# Side-chain variation in a minibinder against an E2 enzyme

The target is an N-terminal E2 ubiquitin-conjugating enzyme from Opisthokonta.

Target sequence, possibly a single domain of the protein: MESGLTTMAAMSPSKRRLQKELMSLIREPPPGVHVDGALAEQNLTQWIVHMEGAKGTLYEGELFQLQFKFSSKYPFDSPEVTFIGGNIPVHPHVYSNGHICLSILTEDWSPALSVQSVCLSIVSMLSSCKEKKRPPDNTFYVKTCNKNPKKTKWWYHDDSV

Starting minibinder, 73 residues: SRRRRMQIREAKRLLREARKAFRKLFRESGNEQLKELAKEFLRLAKGYVERDPVAAIFLFKELLGFIFAVLAQ

Folding the sequences together gives this model.
Amino acid sequence: MESGLTTMAAMSPSKRRLQKELMSLIREPPPGVHVDGALAEQNLTQWIVHMEGAKGTLYEGELFQLQFKFSSKYPFDSPEVTFIGGNIPVHPHVYSNGHICLSILTEDWSPALSVQSVCLSIVSMLSSCKEKKRPPDNTFYVKTCNKNPKKTKWWYHDDSV
Amino acid sequence: SRRRRMQIREAKRLLREARKAFRKLFRESGNEQLKELAKEFLRLAKGYVERDPVAAIFLFKELLGFIFAVLAQ
């Protein structure tokens, strides 16, 4: 196994940045946060991050999985981040399909932010929750999102109508 | 604010260094794909100097690292 990670890291600025962020996250993970380093090394553009609910919060002892996907324009584009797997947290900003309503993933993204920053923001979002419930529009969002074959255009459709 | 003005000044200093390094890359590297990646990165990073100078500083340092890594090959 000649390291494809080393070759990819030497190739593009996006992948160089992802490699540095991956090593940093493996070496110094935030409490309760655990990236699957082997999977990320095989495909730098898609990471699986494990997250544990913090003690003293409504999510204490719960285990979550996050999928990060990165476009070729990362870090100018934000990562696409979703909860996946069998335990998607019940939270007013988390849809039952795993989609996350968090402004730093959209309009407040900055290239100065990182995967670590996003992970810390999600832990903070979960930890500040006072009541486990879905967003009030959850059923509508999940059904309309799944019905639209042009999923990147769902929010454009609302703007154009 | 005074902090923001200092950050913009630093971002502009790094922009000058990044442009200098880019010109050297363009002259000396035969790898056209890596030159185009550096060019696009520089273009995008320049857009942050005024509106998000902290991001610009970070981006120019990343670009400089990439350029010098390519030149060292």

Every structure and binding outcome described here comes from computation rather than experiment.

## Binder helices 2 and 3 and their connecting loop

Ala55→Trp is predicted to be a severe setback relative to the starting sequence, which serves as the working design. Ala55, on binder helix 3, rests its methyl group against target Pro111. With tryptophan there, no reliable binding arrangement emerges. A reasonable inference is that the proteins approach too closely to admit an indole ring, and the mutation is dropped.

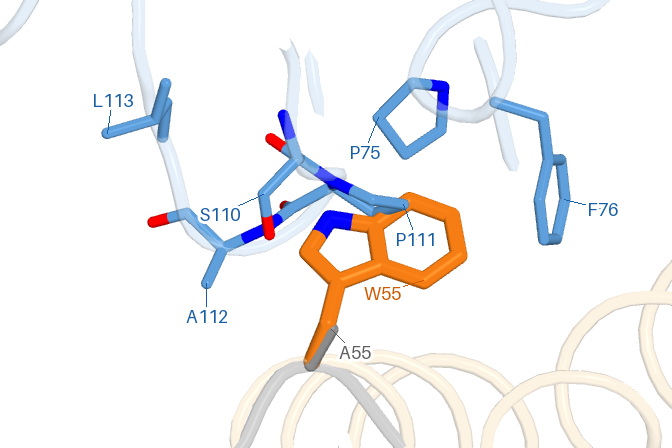
Ala55→Trp is laid onto the earlier pose near target Phe76, Pro111 and Ala112, with the old side chain gray, the new one orange and target residues blue. Here and below, any dashes link polar atoms that lie close in one sampled model; some don't hold up in repeat predictions, and the text doesn't count them.

The binder is next changed by Leu59→Phe, and a large impairment of predicted binding follows. Leu59, also on helix 3, lies against target Phe76 and Pro111, whereas the mutant cannot be placed with confidence. Phenylalanine is also hydrophobic, so the difficulty probably lies in fitting a larger, flat ring where a branched chain sat. Leucine stays.

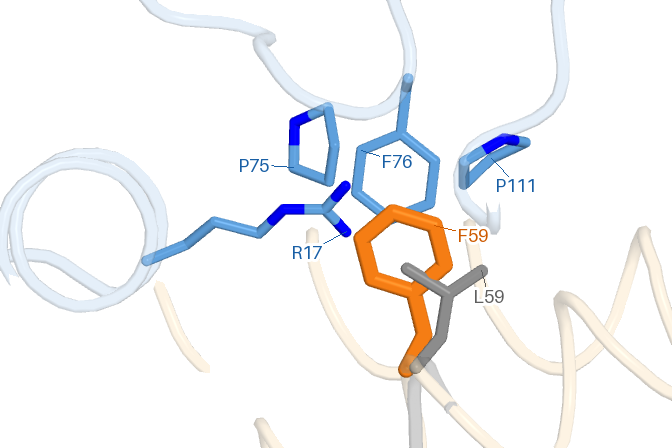
Leu59→Phe is superimposed on the earlier pose beside target Arg17, Pro75, Phe76 and Pro111.

In the Asp52→Tyr mutant, the binder's modelled hold on the target is much weaker. Asp52, in the loop between helices 2 and 3, hydrogen-bonds to target Ser110. The mutant has no dependable pose, perhaps because a long aromatic side chain cannot reproduce the geometry of the short carboxylate. Aspartate is retained.

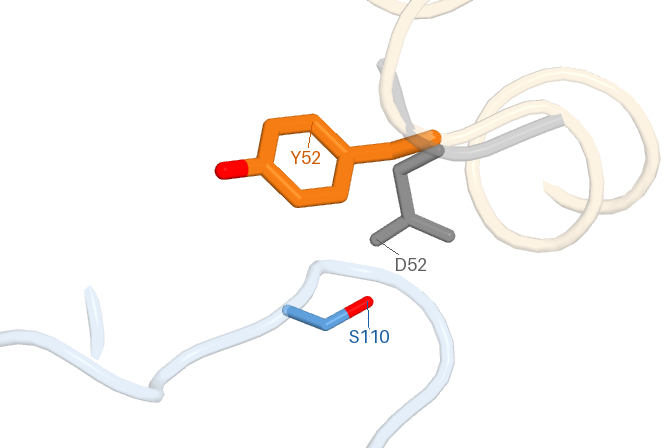
Asp52→Tyr is laid onto the earlier pose next to target Ser110.

With Tyr48→Phe, affinity is expected to stay about where it is. Tyr48, on helix 2, contacts target Phe76 and Pro111, but the mutant docks differently and its phenylalanine meets target Ala112 and Leu113. The similar outcome therefore does not show that the hydroxyl is dispensable in the original arrangement. The working design keeps tyrosine.

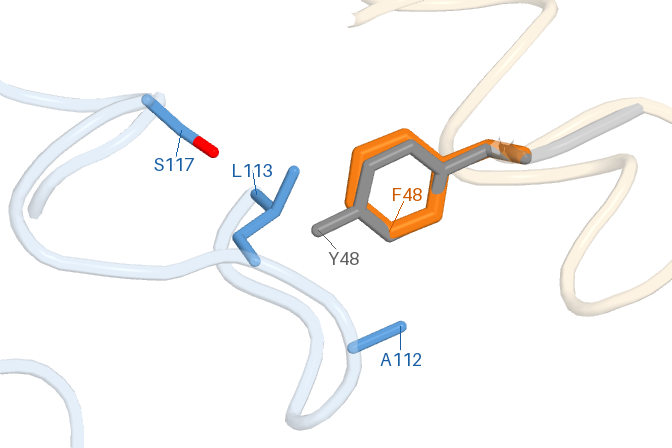
Tyr48→Phe is shown with the old binder laid onto the new pose, near target Ala112, Leu113 and Ser117.

Ala45→Trp is likely a major setback for predicted binding. Ala45, on helix 2, sits directly against the ring of target Phe76, as do binder Phe41, Leu44 and Tyr48. The mutant yields no convincing complex, which suggests that the small alanine leaves room for the target's ring and tryptophan takes that room away. Alanine remains.

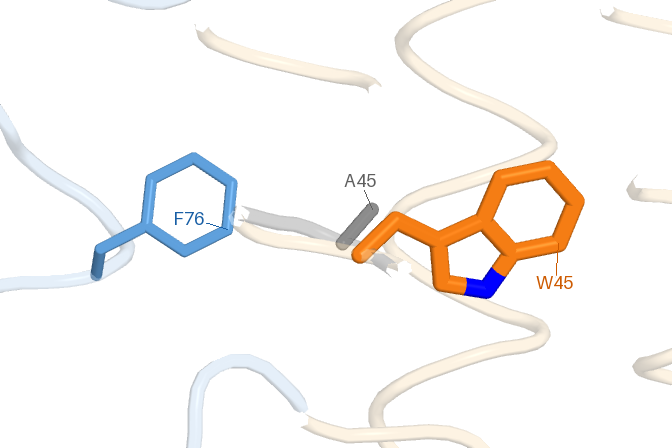
Ala45→Trp is superimposed on the earlier pose beside target Phe76.

## Along helix 2 and the start of helix 3

Changing the binder by Leu37→Asp brings a large enhancement of computed binding. Leu37, on helix 2, only grazes target Ser12 and Pro13, while aspartate settles against Pro13. A short, polar side chain may suit this junction of target loop and helix better than a poorly buried leucine, although the contact change hardly explains so large an effect. This mutant becomes the working design.

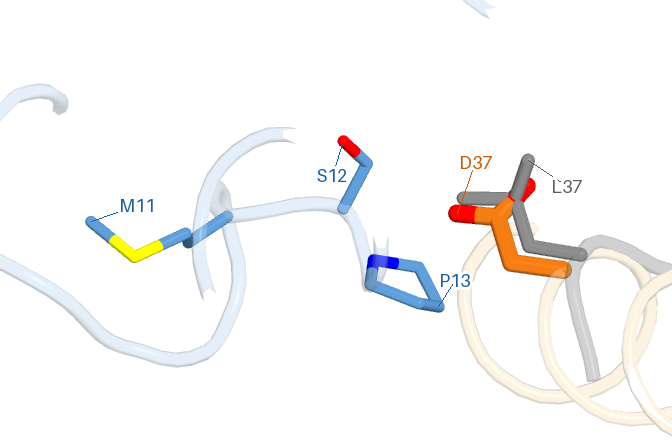
Leu37→Asp appears with target Met11, Ser12 and Pro13.

In the Tyr48→Met mutant, the predicted hold is weaker than that of the new working design. Methionine still reaches target Phe76 and Pro111, so the loss does not reflect a missing partner. Its flexible chain presumably covers their rings less well than a flat aromatic face does. Tyrosine is kept.

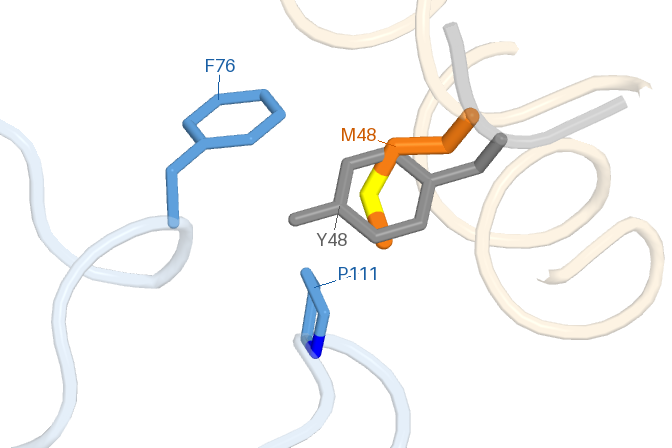
Tyr48→Met is shown beside target Phe76 and Pro111.

When Ala55→Trp is made again, now alongside Asp37, affinity is expected to fall sharply. In this background Ala55 lightly brushes target Ser110, Pro111 and Ala112, and the tryptophan mutant again lacks a reliable pose. Light contact apparently does not imply spare room, and the mutation is discarded.

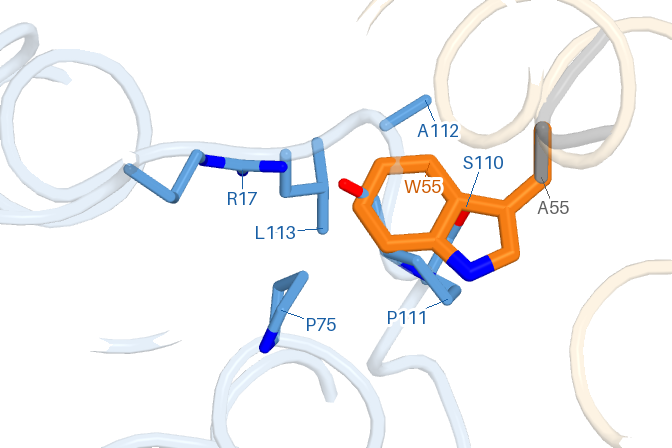
Ala55→Trp is laid onto the earlier pose near target Arg17, Pro75 and Ser110 through Leu113.

Tyr48→Val is predicted to be a large setback. Valine keeps tyrosine's contact with target Phe76 but no longer reaches Pro111. Elsewhere, binder Asp37 gains contact with target Ser12 and binder Leu44 with target Lys73, without making up the difference. Position 48 seems to need more reach than valine offers, so the working design stands.

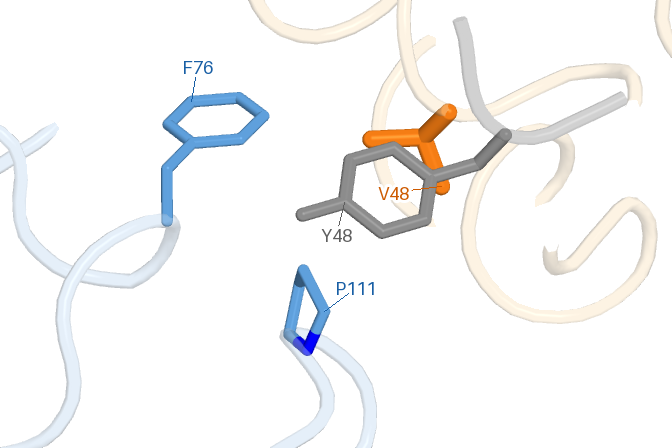
Tyr48→Val appears with target Phe76 and Pro111.

## The binder's loops and flanking helices

The binder is changed by Asn31→Lys, with no net effect on modelled binding. Neither side chain at this loop position makes lasting contact with the target, which probably explains why the added charge is tolerated. Binder Asp37 loses its contact with target Pro13 at no evident cost, a further reason to doubt that this contact alone explains the benefit of aspartate. The mutation is not carried forward.

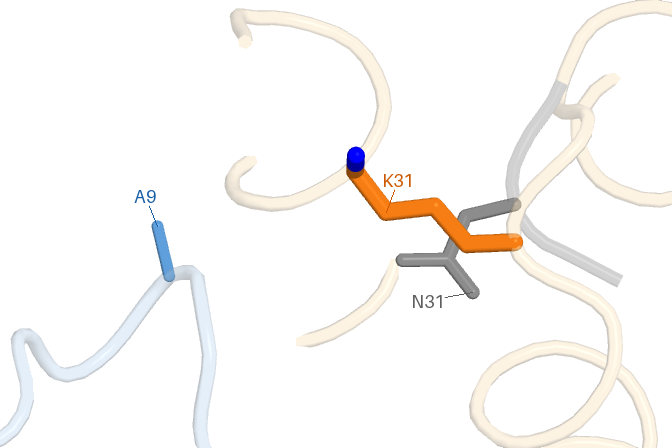
Asn31→Lys is shown with target Ala9.

In the Ala55→Leu mutant, the computed grip on the target is far weaker. Leucine presses against target Pro111 and Ala112, which alanine only skims, but binder Asp52 loses its hydrogen bond to target Ser110. Binder Asp37 also shifts from target Pro13 to Ser12, and binder Arg43 comes near the similarly charged target Lys73. The added bulk appears to buy local packing by displacing the wider interface, and alanine is kept.

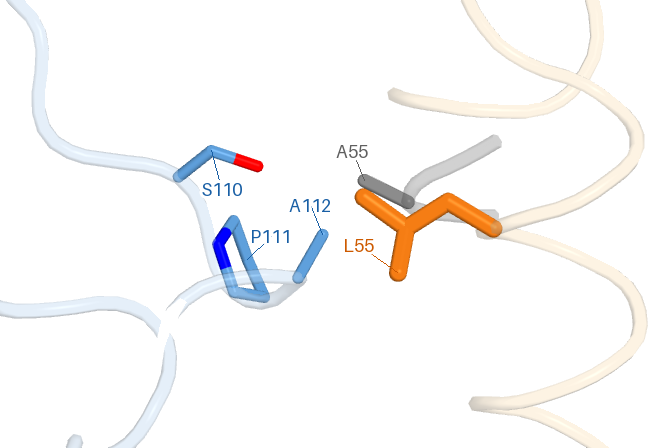
Ala55→Leu appears beside target Ser110, Pro111 and Ala112.

With Asp52→Thr, predicted affinity decreases. The hydrogen bond to target Ser110 disappears, and threonine finds no stable contact in its place. Taken with the tyrosine mutant, this suggests that a hydroxyl is a poor substitute for the carboxylate in this loop. Aspartate stays.

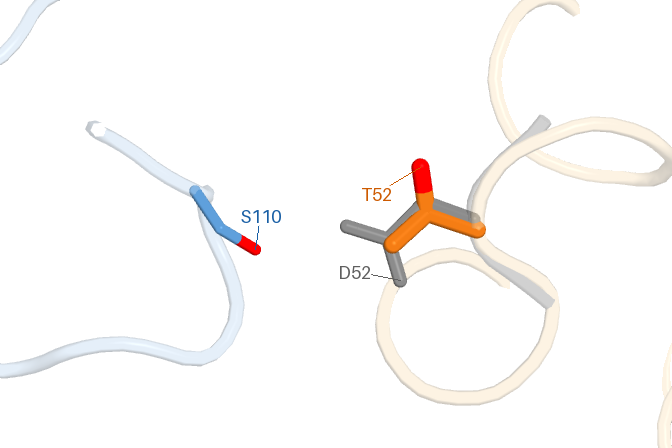
Asp52→Thr is shown next to target Ser110.

Phe41→Pro is expected to be a serious setback. Phe41, on helix 2, lies against target Pro13 and Phe76, and proline keeps the same partners, so their identity does not explain the result. Proline offers less surface and lacks the amide hydrogen used in helical bonding, either of which could be responsible. The mutation is rejected.

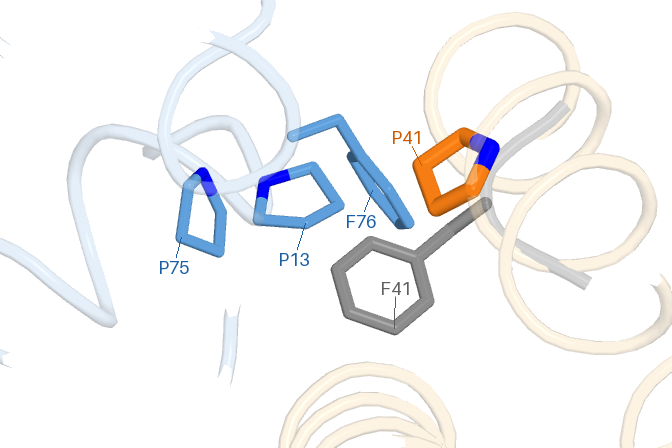
Phe41→Pro appears with target Pro13, Pro75 and Phe76.

Changing the binder by Tyr48→Asp greatly impairs predicted binding. The ring that meets target Phe76 and Pro111 gives way to a short, charged group, and no trustworthy pose results. Burying a carboxylate against these nonpolar residues is probably costly. Tyrosine remains, matched among its replacements only by the aromatic phenylalanine.

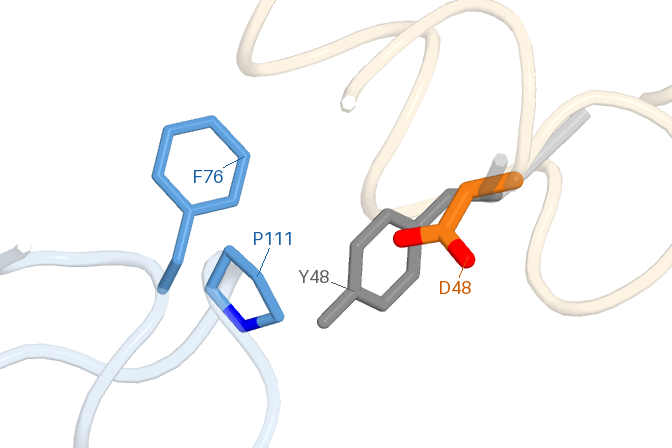
Tyr48→Asp is superimposed on the earlier pose beside target Phe76 and Pro111.

In the Leu34→Trp mutant, the modelled hold is essentially unchanged. Leu34, early in helix 2, makes glancing contact with target Ala9 and Met11, while tryptophan donates a hydrogen bond to the backbone of Ala9. At this edge of the interface, such a bond may merely replace one to water. The working design keeps leucine.

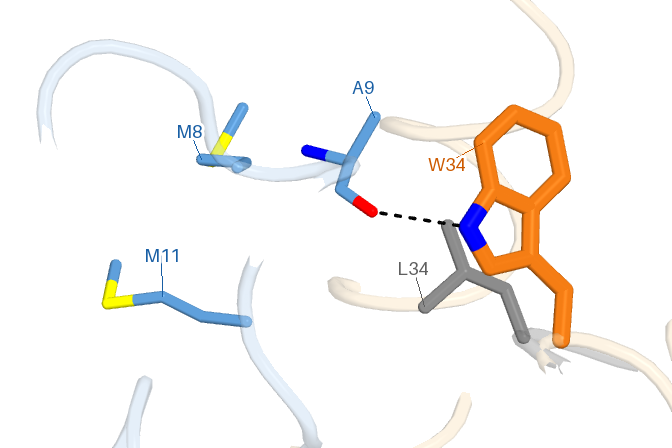
Leu34→Trp is shown with target Met8, Ala9 and Met11.

In the case of Ala55→Ile, affinity is expected to drop steeply. Like alanine, isoleucine only brushes target Ser110, Pro111 and Ala112, yet the hydrogen bond from binder Asp52 to Ser110 is lost, as it is with leucine. Every larger residue tried at position 55 fares poorly, consistent with a tight limit on size. Alanine is retained.

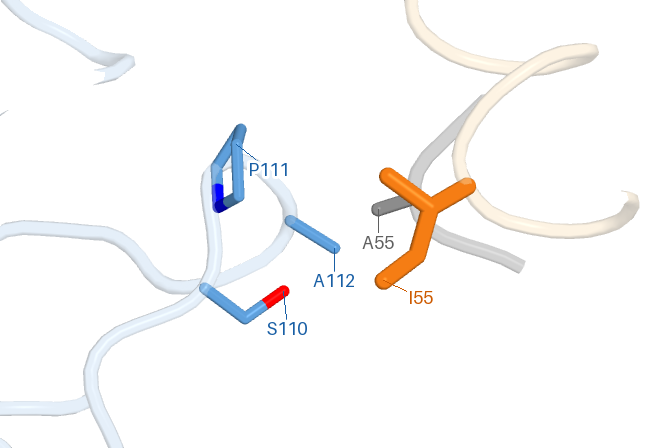
Ala55→Ile appears beside target Ser110, Pro111 and Ala112.

## The target-facing surfaces of helices 2 and 3

Phe41→Trp is likely an improvement in predicted binding. Tryptophan preserves the contacts of phenylalanine with target Pro13 and Phe76 and extends to Pro75. Proline rings often stack well on aromatic faces, so the broader indole plausibly covers this patch more fully, a reading that also fits the poor showing of Phe41→Pro. Trp41 joins Asp37 in the working design.

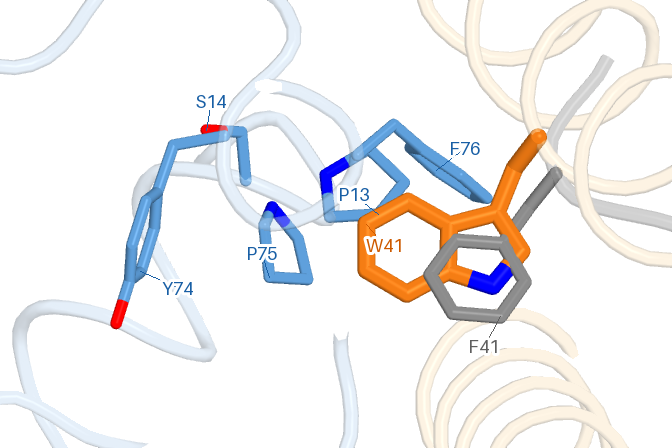
Phe41→Trp is shown with target Pro13, Ser14, Tyr74, Pro75 and Phe76.

The binder is changed by Phe58→Ile, and an enhancement of computed binding follows. Either side chain at this helix 3 position rests on target Ala112, but in the mutant binder Trp41 also reaches target Ser14. The smaller isoleucine may let the binder seat itself more closely, although the local contacts do not establish this. The mutation is carried forward.

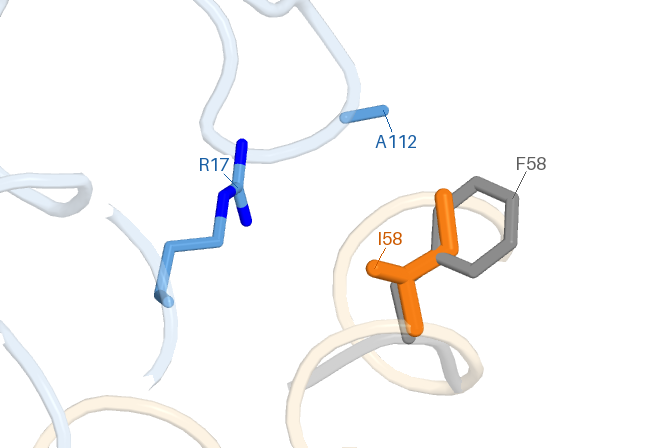
Phe58→Ile appears with target Arg17 and Ala112.

## The interface as a whole

The best design of the series combines Leu37→Asp, Phe41→Trp and Phe58→Ile. Its interface is modelled with confidence, and it is predicted to bind far better than the starting design.

Its sequence: SRRRRMQIREAKRLLREARKAFRKLFRESGNEQLKEDAKEWLRLAKGYVERDPVAAIILFKELLGFIFAVLAQ

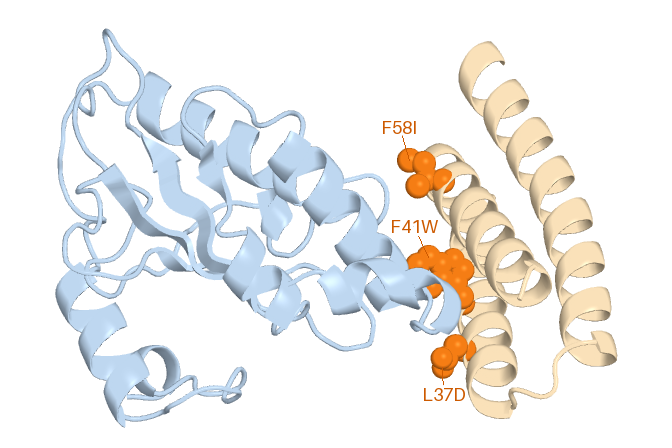
The whole final complex is shown with the target pale blue, the binder pale orange and the side chains from Leu37→Asp, Phe41→Trp and Phe58→Ile as orange spheres.

The predictions favor a binder that surrounds target Phe76 and Pro111 with closely fitted, largely nonpolar side chains. Binder Trp41, Leu44 and Ala45 gather around Phe76, Ala55 meets Pro111, and Tyr48 and Leu59 bridge these target residues. Position 41 does best with a broad aromatic ring that also covers target Pro13 and Pro75, and position 48 likewise prefers an aromatic residue. At positions 58 and 59, isoleucine and leucine respectively are favored over phenylalanine, while positions 45 and 55 are best left as alanine.

Around this core, the predictions favor aspartate at binder position 37, beside target Pro13, and at position 52, where it hydrogen-bonds to target Ser110. Binder Glu62 forms a salt bridge with target Arg17, and binder Phe66 lies against target Ser12, Pro13 and Arg16, although no mutant tests either position. At the rim, binder Leu34 and Gln73 touch target Ala10 and Ala9 respectively, and the mutations tried at positions 31 and 34 make little difference.

The changes to avoid, as far as predicted binding goes, are added bulk at binder positions 45, 55 and 59, a nonaromatic residue at 48 (especially a short or charged one), proline within the helix at 41, and loss of the carboxylate at 52. A new local contact is best judged by what happens to the rest of the modelled interface when it forms.